The binder in this story covers a patch of an archaeal SET domain protein where short helices and strands meet a long loop near the C-terminal end. The surface is mixed, with aromatic rings and methionines scattered among acidic and basic side chains. All the structures and binding effects described here come from computation, and none has been measured.

The target sequence: MNIVIKNIGKKGKGVFAGKNFRKGKTILKIKHNNLLSEKEASSVSYHYQNHMSYVGSNKYSIMKSPERYINHSCDPNSYFKHANIYNEQLISIKPIKKGQEITCDYTIDSNPADIWMMKCRCGSKNCRKIIKPGFKKLKGKIQKGYIKYAPPWNKI

The starting design, a 77-residue minibinder: MTIEKLKEFLKEHPEFKEIFKDIPIEKLVFLATPASSANGIEGVRAYAKRYLTEEQIEKLKEMMEKILKSGFDDDFN

Co-folded model of the target and the binder:
Amino acid sequence: MNIVIKNIGKKGKGVFAGKNFRKGKTILKIKHNNLLSEKEASSVSYHYQNHMSYVGSNKYSIMKSPERYINHSCDPNSYFKHANIYNEQLISIKPIKKGQEITCDYTIDSNPADIWMMKCRCGSKNCRKIIKPGFKKLKGKIQKGYIKYAPPWNKI
Amino acid sequence: MTIEKLKEFLKEHPEFKEIFKDIPIEKLVFLATPASSANGIEGVRAYAKRYLTEEQIEKLKEMMEKILKSGFDDDFN
């Protein structure tokens, strides 16, 4: 199996590698069937809002298992590649060993117009501690390292 | 974040209490709840722009950051 979902205590759930992945490998293929406009997204209950993802063109998707359980890291091992508003892939950006947690940096594909934030305790050397939307607001060194992984709405 | 925790925070931060005084406390708890580390809350706060002034939105961002930095709501970390 490509992934395993595990409970990780107070943090909720996480997605873990079920096998080894080399750099650049597709871990998950994700299809978005029912897209919500910004107005529709703002009208759903808090329960569903915890599972929404921006997909571009002012559209949101309610994430499904397993991708809804992918956690943030400031030193991620994967990213979401947005082929179009209906199709994404989770792709490794470095080797991932079986049993390692699969993580992404939520800021990379965030909608800069959103106003959420979260506390991060990922433990990485350059942990930003407070994670916010806005790829363009990241420090230049971080932005440069991430630019090839950024979705269309966060490129230039 | 709970109503009681937010009330406690606002007692110590009158600048936020004043600007949000006409917002029901239940709504403010909803708007001020930090995103879970397991999932982003990317769509939730978009609708805040329909109901809050620009000044209130900026203060909401300030309040959220201060809550996170102080550890006042450590429930998920």

A central binder loop and the helices around it meet the target. Each variant is made from the running best, initially the starting design, and compared with it.

## Variant 1: G40R+E42G+L68I

So, G40R+E42G+L68I versus the starting design: the variant is predicted to bind tighter. Binder Gly40 only grazes the target, whereas Arg40 lies against target Met63, Phe80 and Tyr106, hydrogen bonds to Ser53 and forms a salt bridge with Asp109. Arginine suits such a site, with a long stem for packing and a charged tip.

E42G gives up contact with target Trp116 but removes a negative charge near Asp114. Binder Ile68 keeps target Met117 and Ile130, trading Met118 for Lys119. The credit is shared, and all three mutations carry forward.

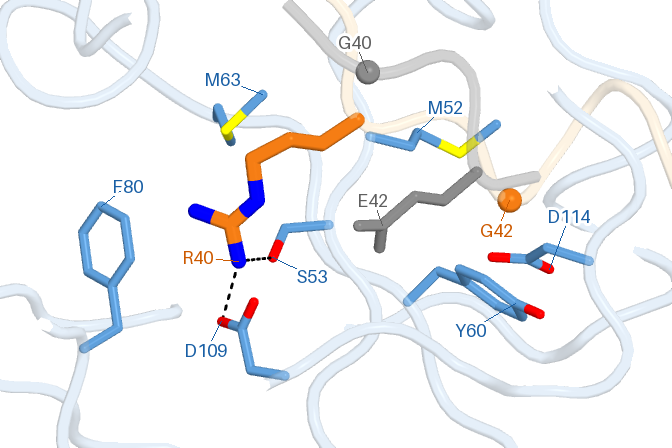
G40R and E42G near target Met63, Phe80, Asp109 and Asp114, with old side chains in gray, new ones in orange and target residues in blue. Dashes in these pictures mark polar contacts in a single prediction; the text goes by what most predictions agree on, which may be fewer bonds.

## Variant 2: A35I+I41F+E65N

A35I+I41F+E65N leaves predicted binding about unchanged. Binder Ile35 adds packing against target Trp116 and Met118, and Phe41 spreads onto Gln49 and Asn50. In the binder's last helix, however, Asn65 loses the glutamate's salt bridge with target Lys132 and its contact with Ile130. Gains and losses may cancel, and the running best stays.

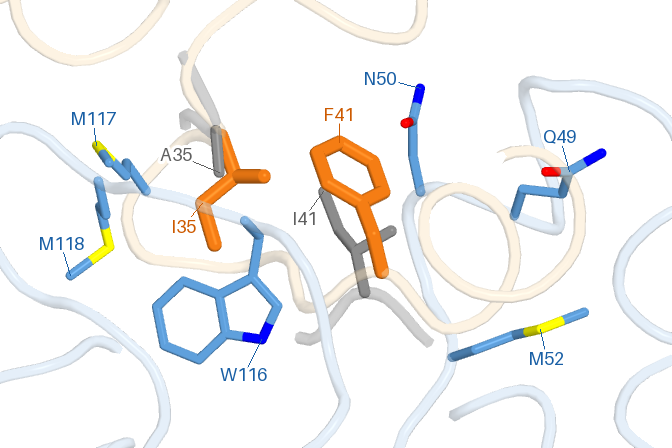
I41F and A35I beside target Gln49, Asn50, Trp116 and Met118.

## Variant 3: N39Q

Under N39Q, interaction with the target is expected to be largely unaffected. This binder loop position rests on target Asn50 with either amide, so the extra length seems to buy nothing. Asn39 stays.

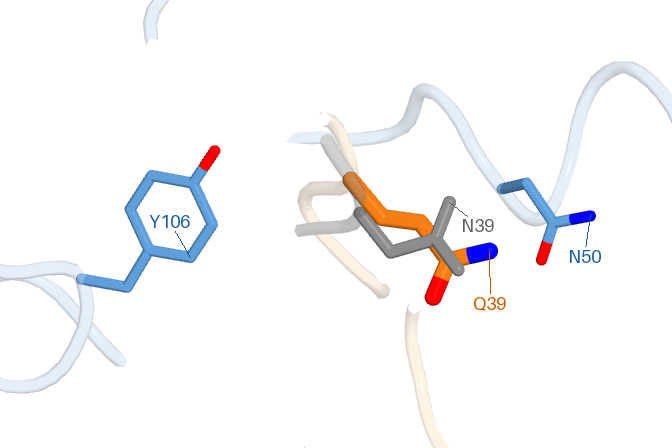
N39Q with target Asn50 and Tyr106.

## Variant 4: I68V

Consider I68V, which tends to leave modelled binding alone. Although one carbon smaller, the binder's valine still reaches target Met117, Lys119 and Ile130, suggesting some latitude in size here. The running best keeps isoleucine.

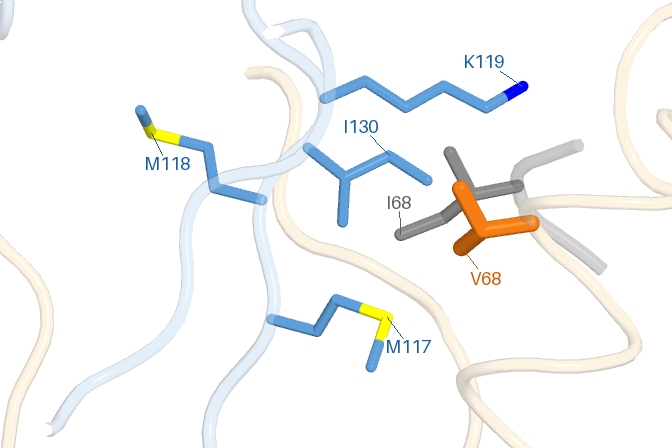
I68V among target Met117, Met118, Lys119 and Ile130.

## Variant 5: F30H+A38G+I41P

Benchmarked against the running best, F30H+A38G+I41P ranks higher for predicted binding. Binder His30 rests on target Tyr46, as phenylalanine did. The new bonds come from the loop's backbone: Gly38 hydrogen bonds to target Asn71, and Pro41 to Trp116 while still packing against it.

Glycine permits unusual backbone angles and proline restricts them, so together they may shape the loop to fit, though neither is tested alone. All three mutations are kept.

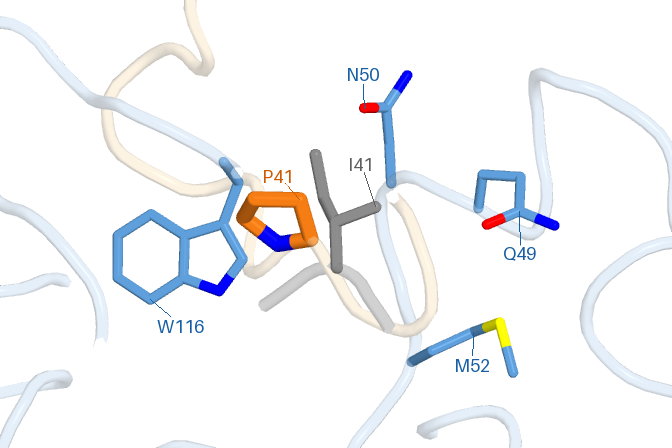
I41P beside target Gln49, Asn50, Met52 and Trp116.

## Variant 6: K61R

So, K61R versus the running best: they are predicted to bind about the same. Binder Arg61 keeps the lysine's contact with target Ile115 and adds Met117. Meanwhile, binder Arg40 and Pro41 lose backbone hydrogen bonds to target Met52 and Trp116, which may offset the gain. Lys61 remains.

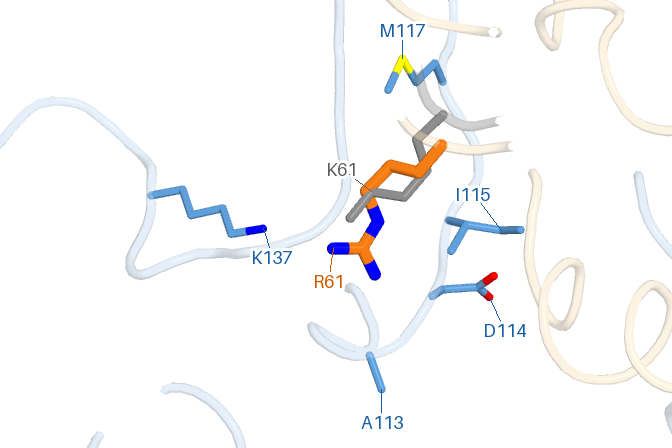
K61R near target Ile115, Met117 and Lys137.

## Variant 7: R45L

R45L strengthens predicted binding. In the helix just after the binder's loop, Arg45 hydrogen bonds to the backbone of target Ala113 and touches Ile115. Leucine gives up that bond, but packs against both Asp114 and Ile115 and preserves the backbone hydrogen bond to Asp114.

A compact, greasy side chain probably covers this spot at less cost than a flexible, charged one that must shed water. Leu45 joins the running best.

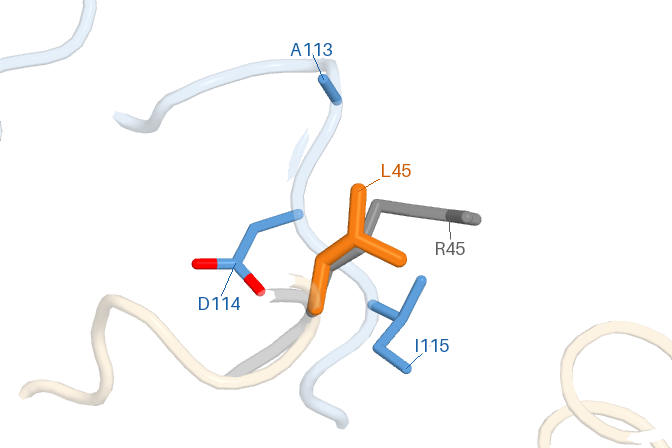
R45L against target Ala113, Asp114 and Ile115.

## Variant 8: R40P+G43A+R50F

Under R40P+G43A+R50F, interaction with the target is predicted to be disfavoured. Binder Arg40 has been making backbone hydrogen bonds with target Asn50, His51 and Met52. Proline, which has neither an amide hydrogen nor a charge, loses these and the Asp109 salt bridge.

Binder positions 43 to 45 also lose their backbone bonds to target Asp114, and Phe50 touches target Lys39 instead of bonding to Ser42. With damage this widespread, no single mutation can be blamed. The variant is dropped.

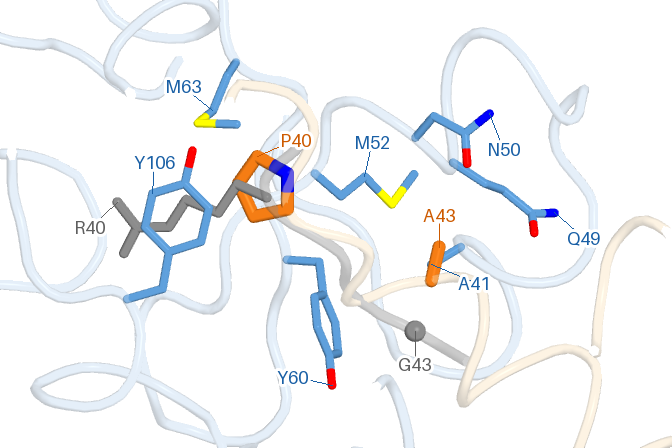
R40P and G43A near target Gln49, Met52, Met63 and Tyr106.

## Variant 9: A46L+R50A+K69R

Consider A46L+R50A+K69R, which tends to worsen computed binding. Binder Ala50 cannot replace the arginine's hydrogen bond and packing with target Ser42. Leu46 trades target Glu38 for Ala41 and Tyr60, while Arg69 simply keeps Ile130.

The binder's loop also loses backbone bonds to target Gln49, Met52 and Asp114, hinting that changes in the adjoining helix unseat it. None of the three is kept.

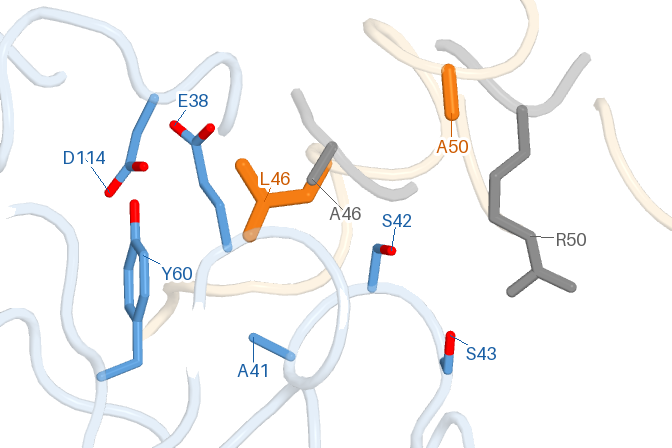
A46L and R50A facing target Glu38, Ala41, Ser42 and Tyr60.

## Variant 10: I68L

Benchmarked against the running best, I68L ranks about equally for predicted binding. The binder's original leucine touches the same target residues as isoleucine: Met117, Lys119 and Ile130. This suggests that the first variant owed its gain mainly to the loop mutations. Ile68 stays.

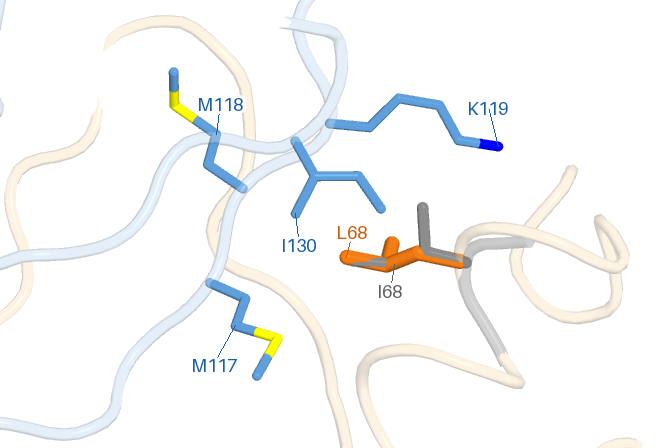
I68L among target Met117, Met118, Lys119 and Ile130.

## Variant 11: H30R+P41V+M64F

So, H30R+P41V+M64F versus the running best: the variant is predicted to bind more weakly. Binder Arg30 adds hydrogen bonds to target Gln49 and the Val44 backbone. Val41 keeps Trp116 and gains Gln49 and Asn50, while Phe64 covers Trp116 and Met117 as methionine did.

Although binder Tyr47 slips off target Gln49, the contacts do not explain the result well. Losing proline's rigidity is one possibility. The running best is unchanged.

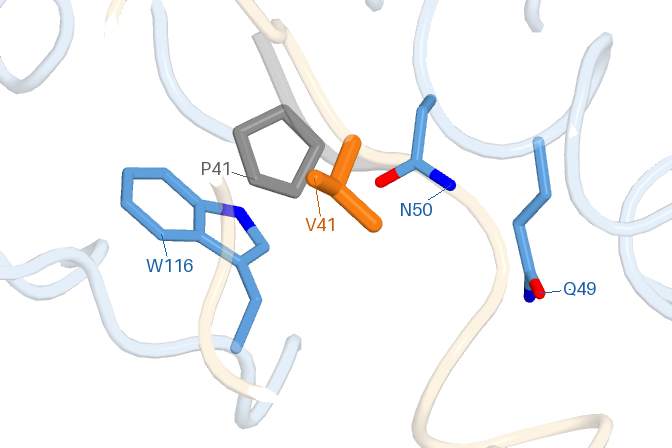
P41V beside target Gln49, Asn50 and Trp116.

## Variant 12: R50K+K61R+F76D

R50K+K61R+F76D weakens predicted binding. Binder Lys50 retains the positive charge but loses the arginine's hold on target Ser42. Arg61 gains hydrogen bonds to the backbone of target Ala113 and Asp114, though it sits near the like-charged Lys137. Asp76 only brushes target Arg121, from a position that had no steady contact.

Since K61R alone made little difference, suspicion falls on the other mutations or on the combination. The variant is set aside.

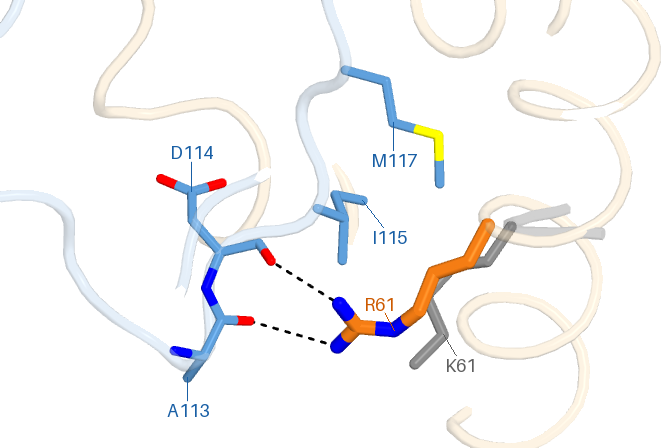
K61R alongside target Ala113, Asp114, Ile115 and Met117.

## Variant 13: N39P+R40E+V44K

Under N39P+R40E+V44K, modelled interaction with the target is disfavoured. Binder Glu40 puts a negative charge near target Asp109, replacing a salt bridge with likely repulsion, and leaves Met63, Phe80 and Tyr106. Pro39 moves from target Asn50 to Met63 and Arg68, and Lys44 loses the valine's packing on Trp116 and backbone bond to Asp114.

The charge reversal is a plausible culprit, though it is not isolated. None of these mutations carries forward.

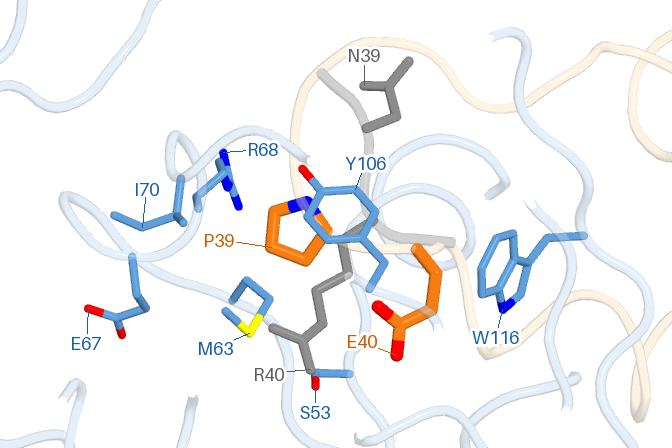
R40E and N39P near target Met63, Arg68, Tyr106 and Trp116.

## Variant 14: R40D

Consider R40D, which worsens predicted binding by a large margin. Binder Asp40 makes no steady contact with the target: the salt bridge, the packing and the backbone bonds of Arg40 all disappear. Nearby Gly42 also loses its bond to target Gln49.

This mutation stands alone, so it points directly at position 40. Aspartate is probably both too short for the aromatic surface and repelled by target Asp109. Arg40 stays.

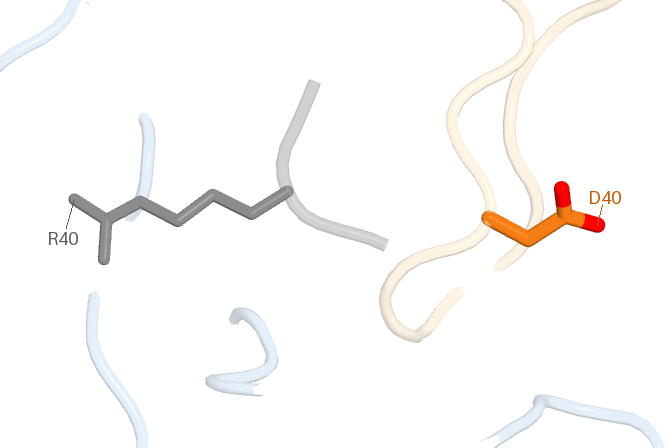
R40D, with the old binder laid onto the new pose and no target residue close enough to draw.

## Variant 15: H30V

Benchmarked against the running best, H30V ranks about level for computed binding. Binder Val30 still rests on target Tyr46 and adds His47, so a ring seems unnecessary here. Other contacts shuffle, and binder Arg50 loses its hydrogen bond to target Ser42 without a net penalty, a caution against overrating that bond. His30 is retained.

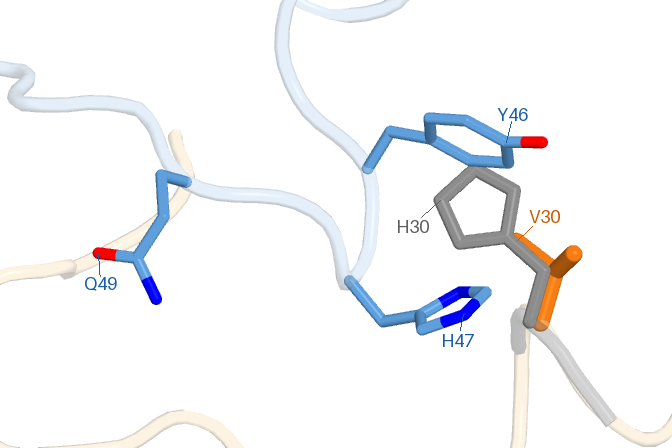
H30V beside target Tyr46, His47 and Gln49.

## Variant 16: N39A+R40Y+Y47W

So, N39A+R40Y+Y47W versus the running best: weaker binding is predicted. Binder Ala39 and Trp47 keep the same target partners as their predecessors. Tyr40 imitates arginine fairly well, preserving the backbone bonds and the packing on target Met63 and Tyr106.

However, it misses Phe80 and offers Asp109 only a neutral hydrogen bond. Charge may therefore matter as well as bulk, although the other mutations could contribute. The variant is not kept.

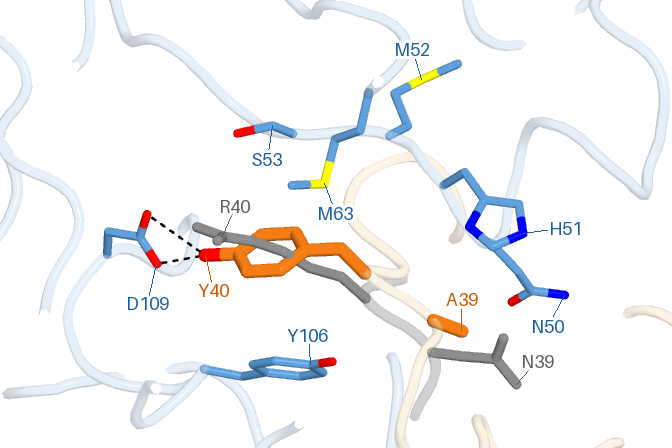
R40Y and N39A near target Asn50, Met63, Tyr106 and Asp109.

## Variant 17: R40I+G43I+A46Y

R40I+G43I+A46Y weakens modelled binding. Binder Ile40 still touches target Met63 and Tyr106 but loses Phe80, the salt bridge and the backbone bonds. Ile43 packs on target Ala41 and Tyr60, and the binder's new Tyr46 exchanges Glu38 for Lys39.

Binder positions 43 to 45 again lose their backbone bonds to target Asp114. Greasy contacts appear to be a poor substitute for this polar network, and the running best stands.

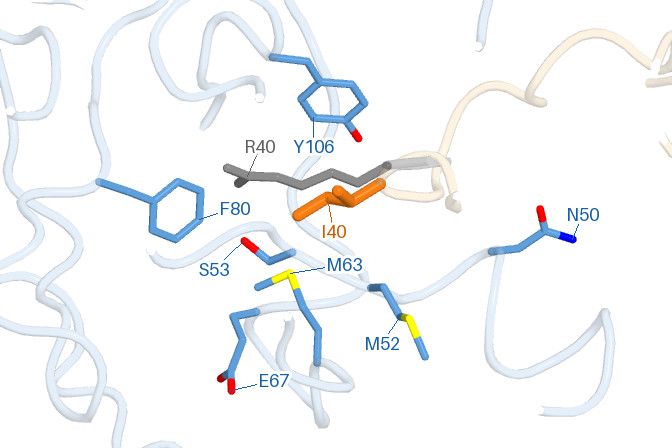
R40I among target Asn50, Met52, Met63, Phe80 and Tyr106.

## Variant 18: G43S

Under G43S, interaction with the target is predicted to be strongly favoured. Binder Gly43 offered only a backbone hydrogen bond to target Asp114. Serine bonds to Asp114 through its side chain, packs on Tyr60 and makes backbone hydrogen bonds with Gln49 and Met52. Farther along the loop, binder Ser37 and Gly38 gain bonds to the backbone of target Lys11, although Asn39 and Arg40 let go of Asn50.

The hydroxyl probably makes the difference: alanine and isoleucine, tried here only in combinations, lack it and lost the link to Asp114. Ser43 is kept.

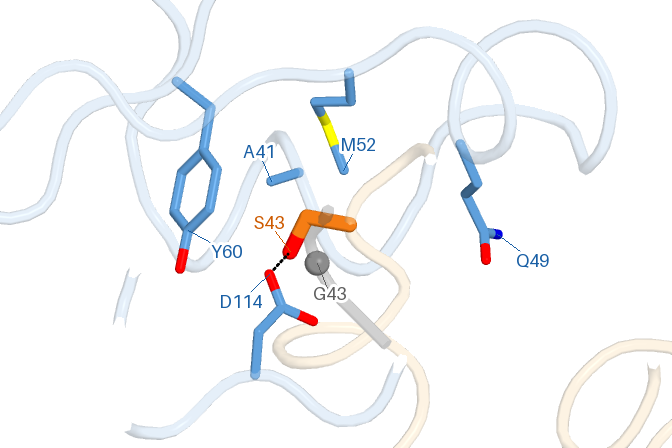
G43S among target Gln49, Met52, Tyr60 and Asp114.

## What this target wants from a binder

The overall best design carries F30H+A38G+G40R+I41P+E42G+G43S+R45L+L68I. It is predicted to bind far better than the start, with a confidently modelled interface.

The final sequence: MTIEKLKEFLKEHPEFKEIFKDIPIEKLVHLATPASSGNRPGSVLAYAKRYLTEEQIEKLKEMMEKIIKSGFDDDFN

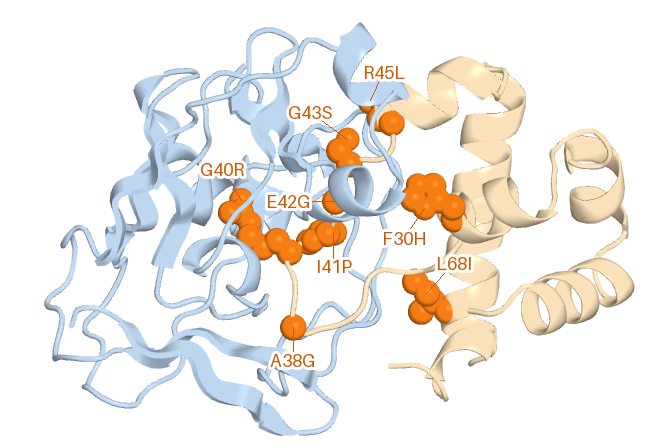
The whole final complex, with the target in pale blue, the binder in pale orange and side chains that differ from the start as orange spheres.

The predictions favour a binder anchored by its central loop. Position 40 wants arginine, which in the final model lies against target Met63, Arg68, Ile70, Phe80 and Tyr106 and forms salt bridges with Glu88 and Asp109. Position 43 wants a small hydrogen-bonding side chain, serine, facing target Asp114. Binder Gly38, Pro41 and Gly42 accompany these anchors in a loop rich in backbone bonds, though their individual contributions are unresolved.

Beyond the loop, the predictions favour leucine at binder position 45, against the target's Ala113 to Ile115 stretch. Binder Met64 and Ile68 cover the greasy surface around target Trp116, Met117 and Ile130, flanked by salt bridges from binder Glu65 to target Lys132 and from binder Asp74 to target Lys119 and Arg121. Position 68 accepts leucine, isoleucine or valine, and positions 30, 39 and 61 tolerate the single swaps tried.

The clearest thing to avoid is an acidic residue at binder position 40. Nonpolar side chains at 43, bulky ones at 46 and replacements for Arg50 also appear only in variants predicted to be weaker, though always alongside other mutations. Extra contacts alone do not guarantee a better prediction, especially when they come at the expense of the loop's hydrogen bonds.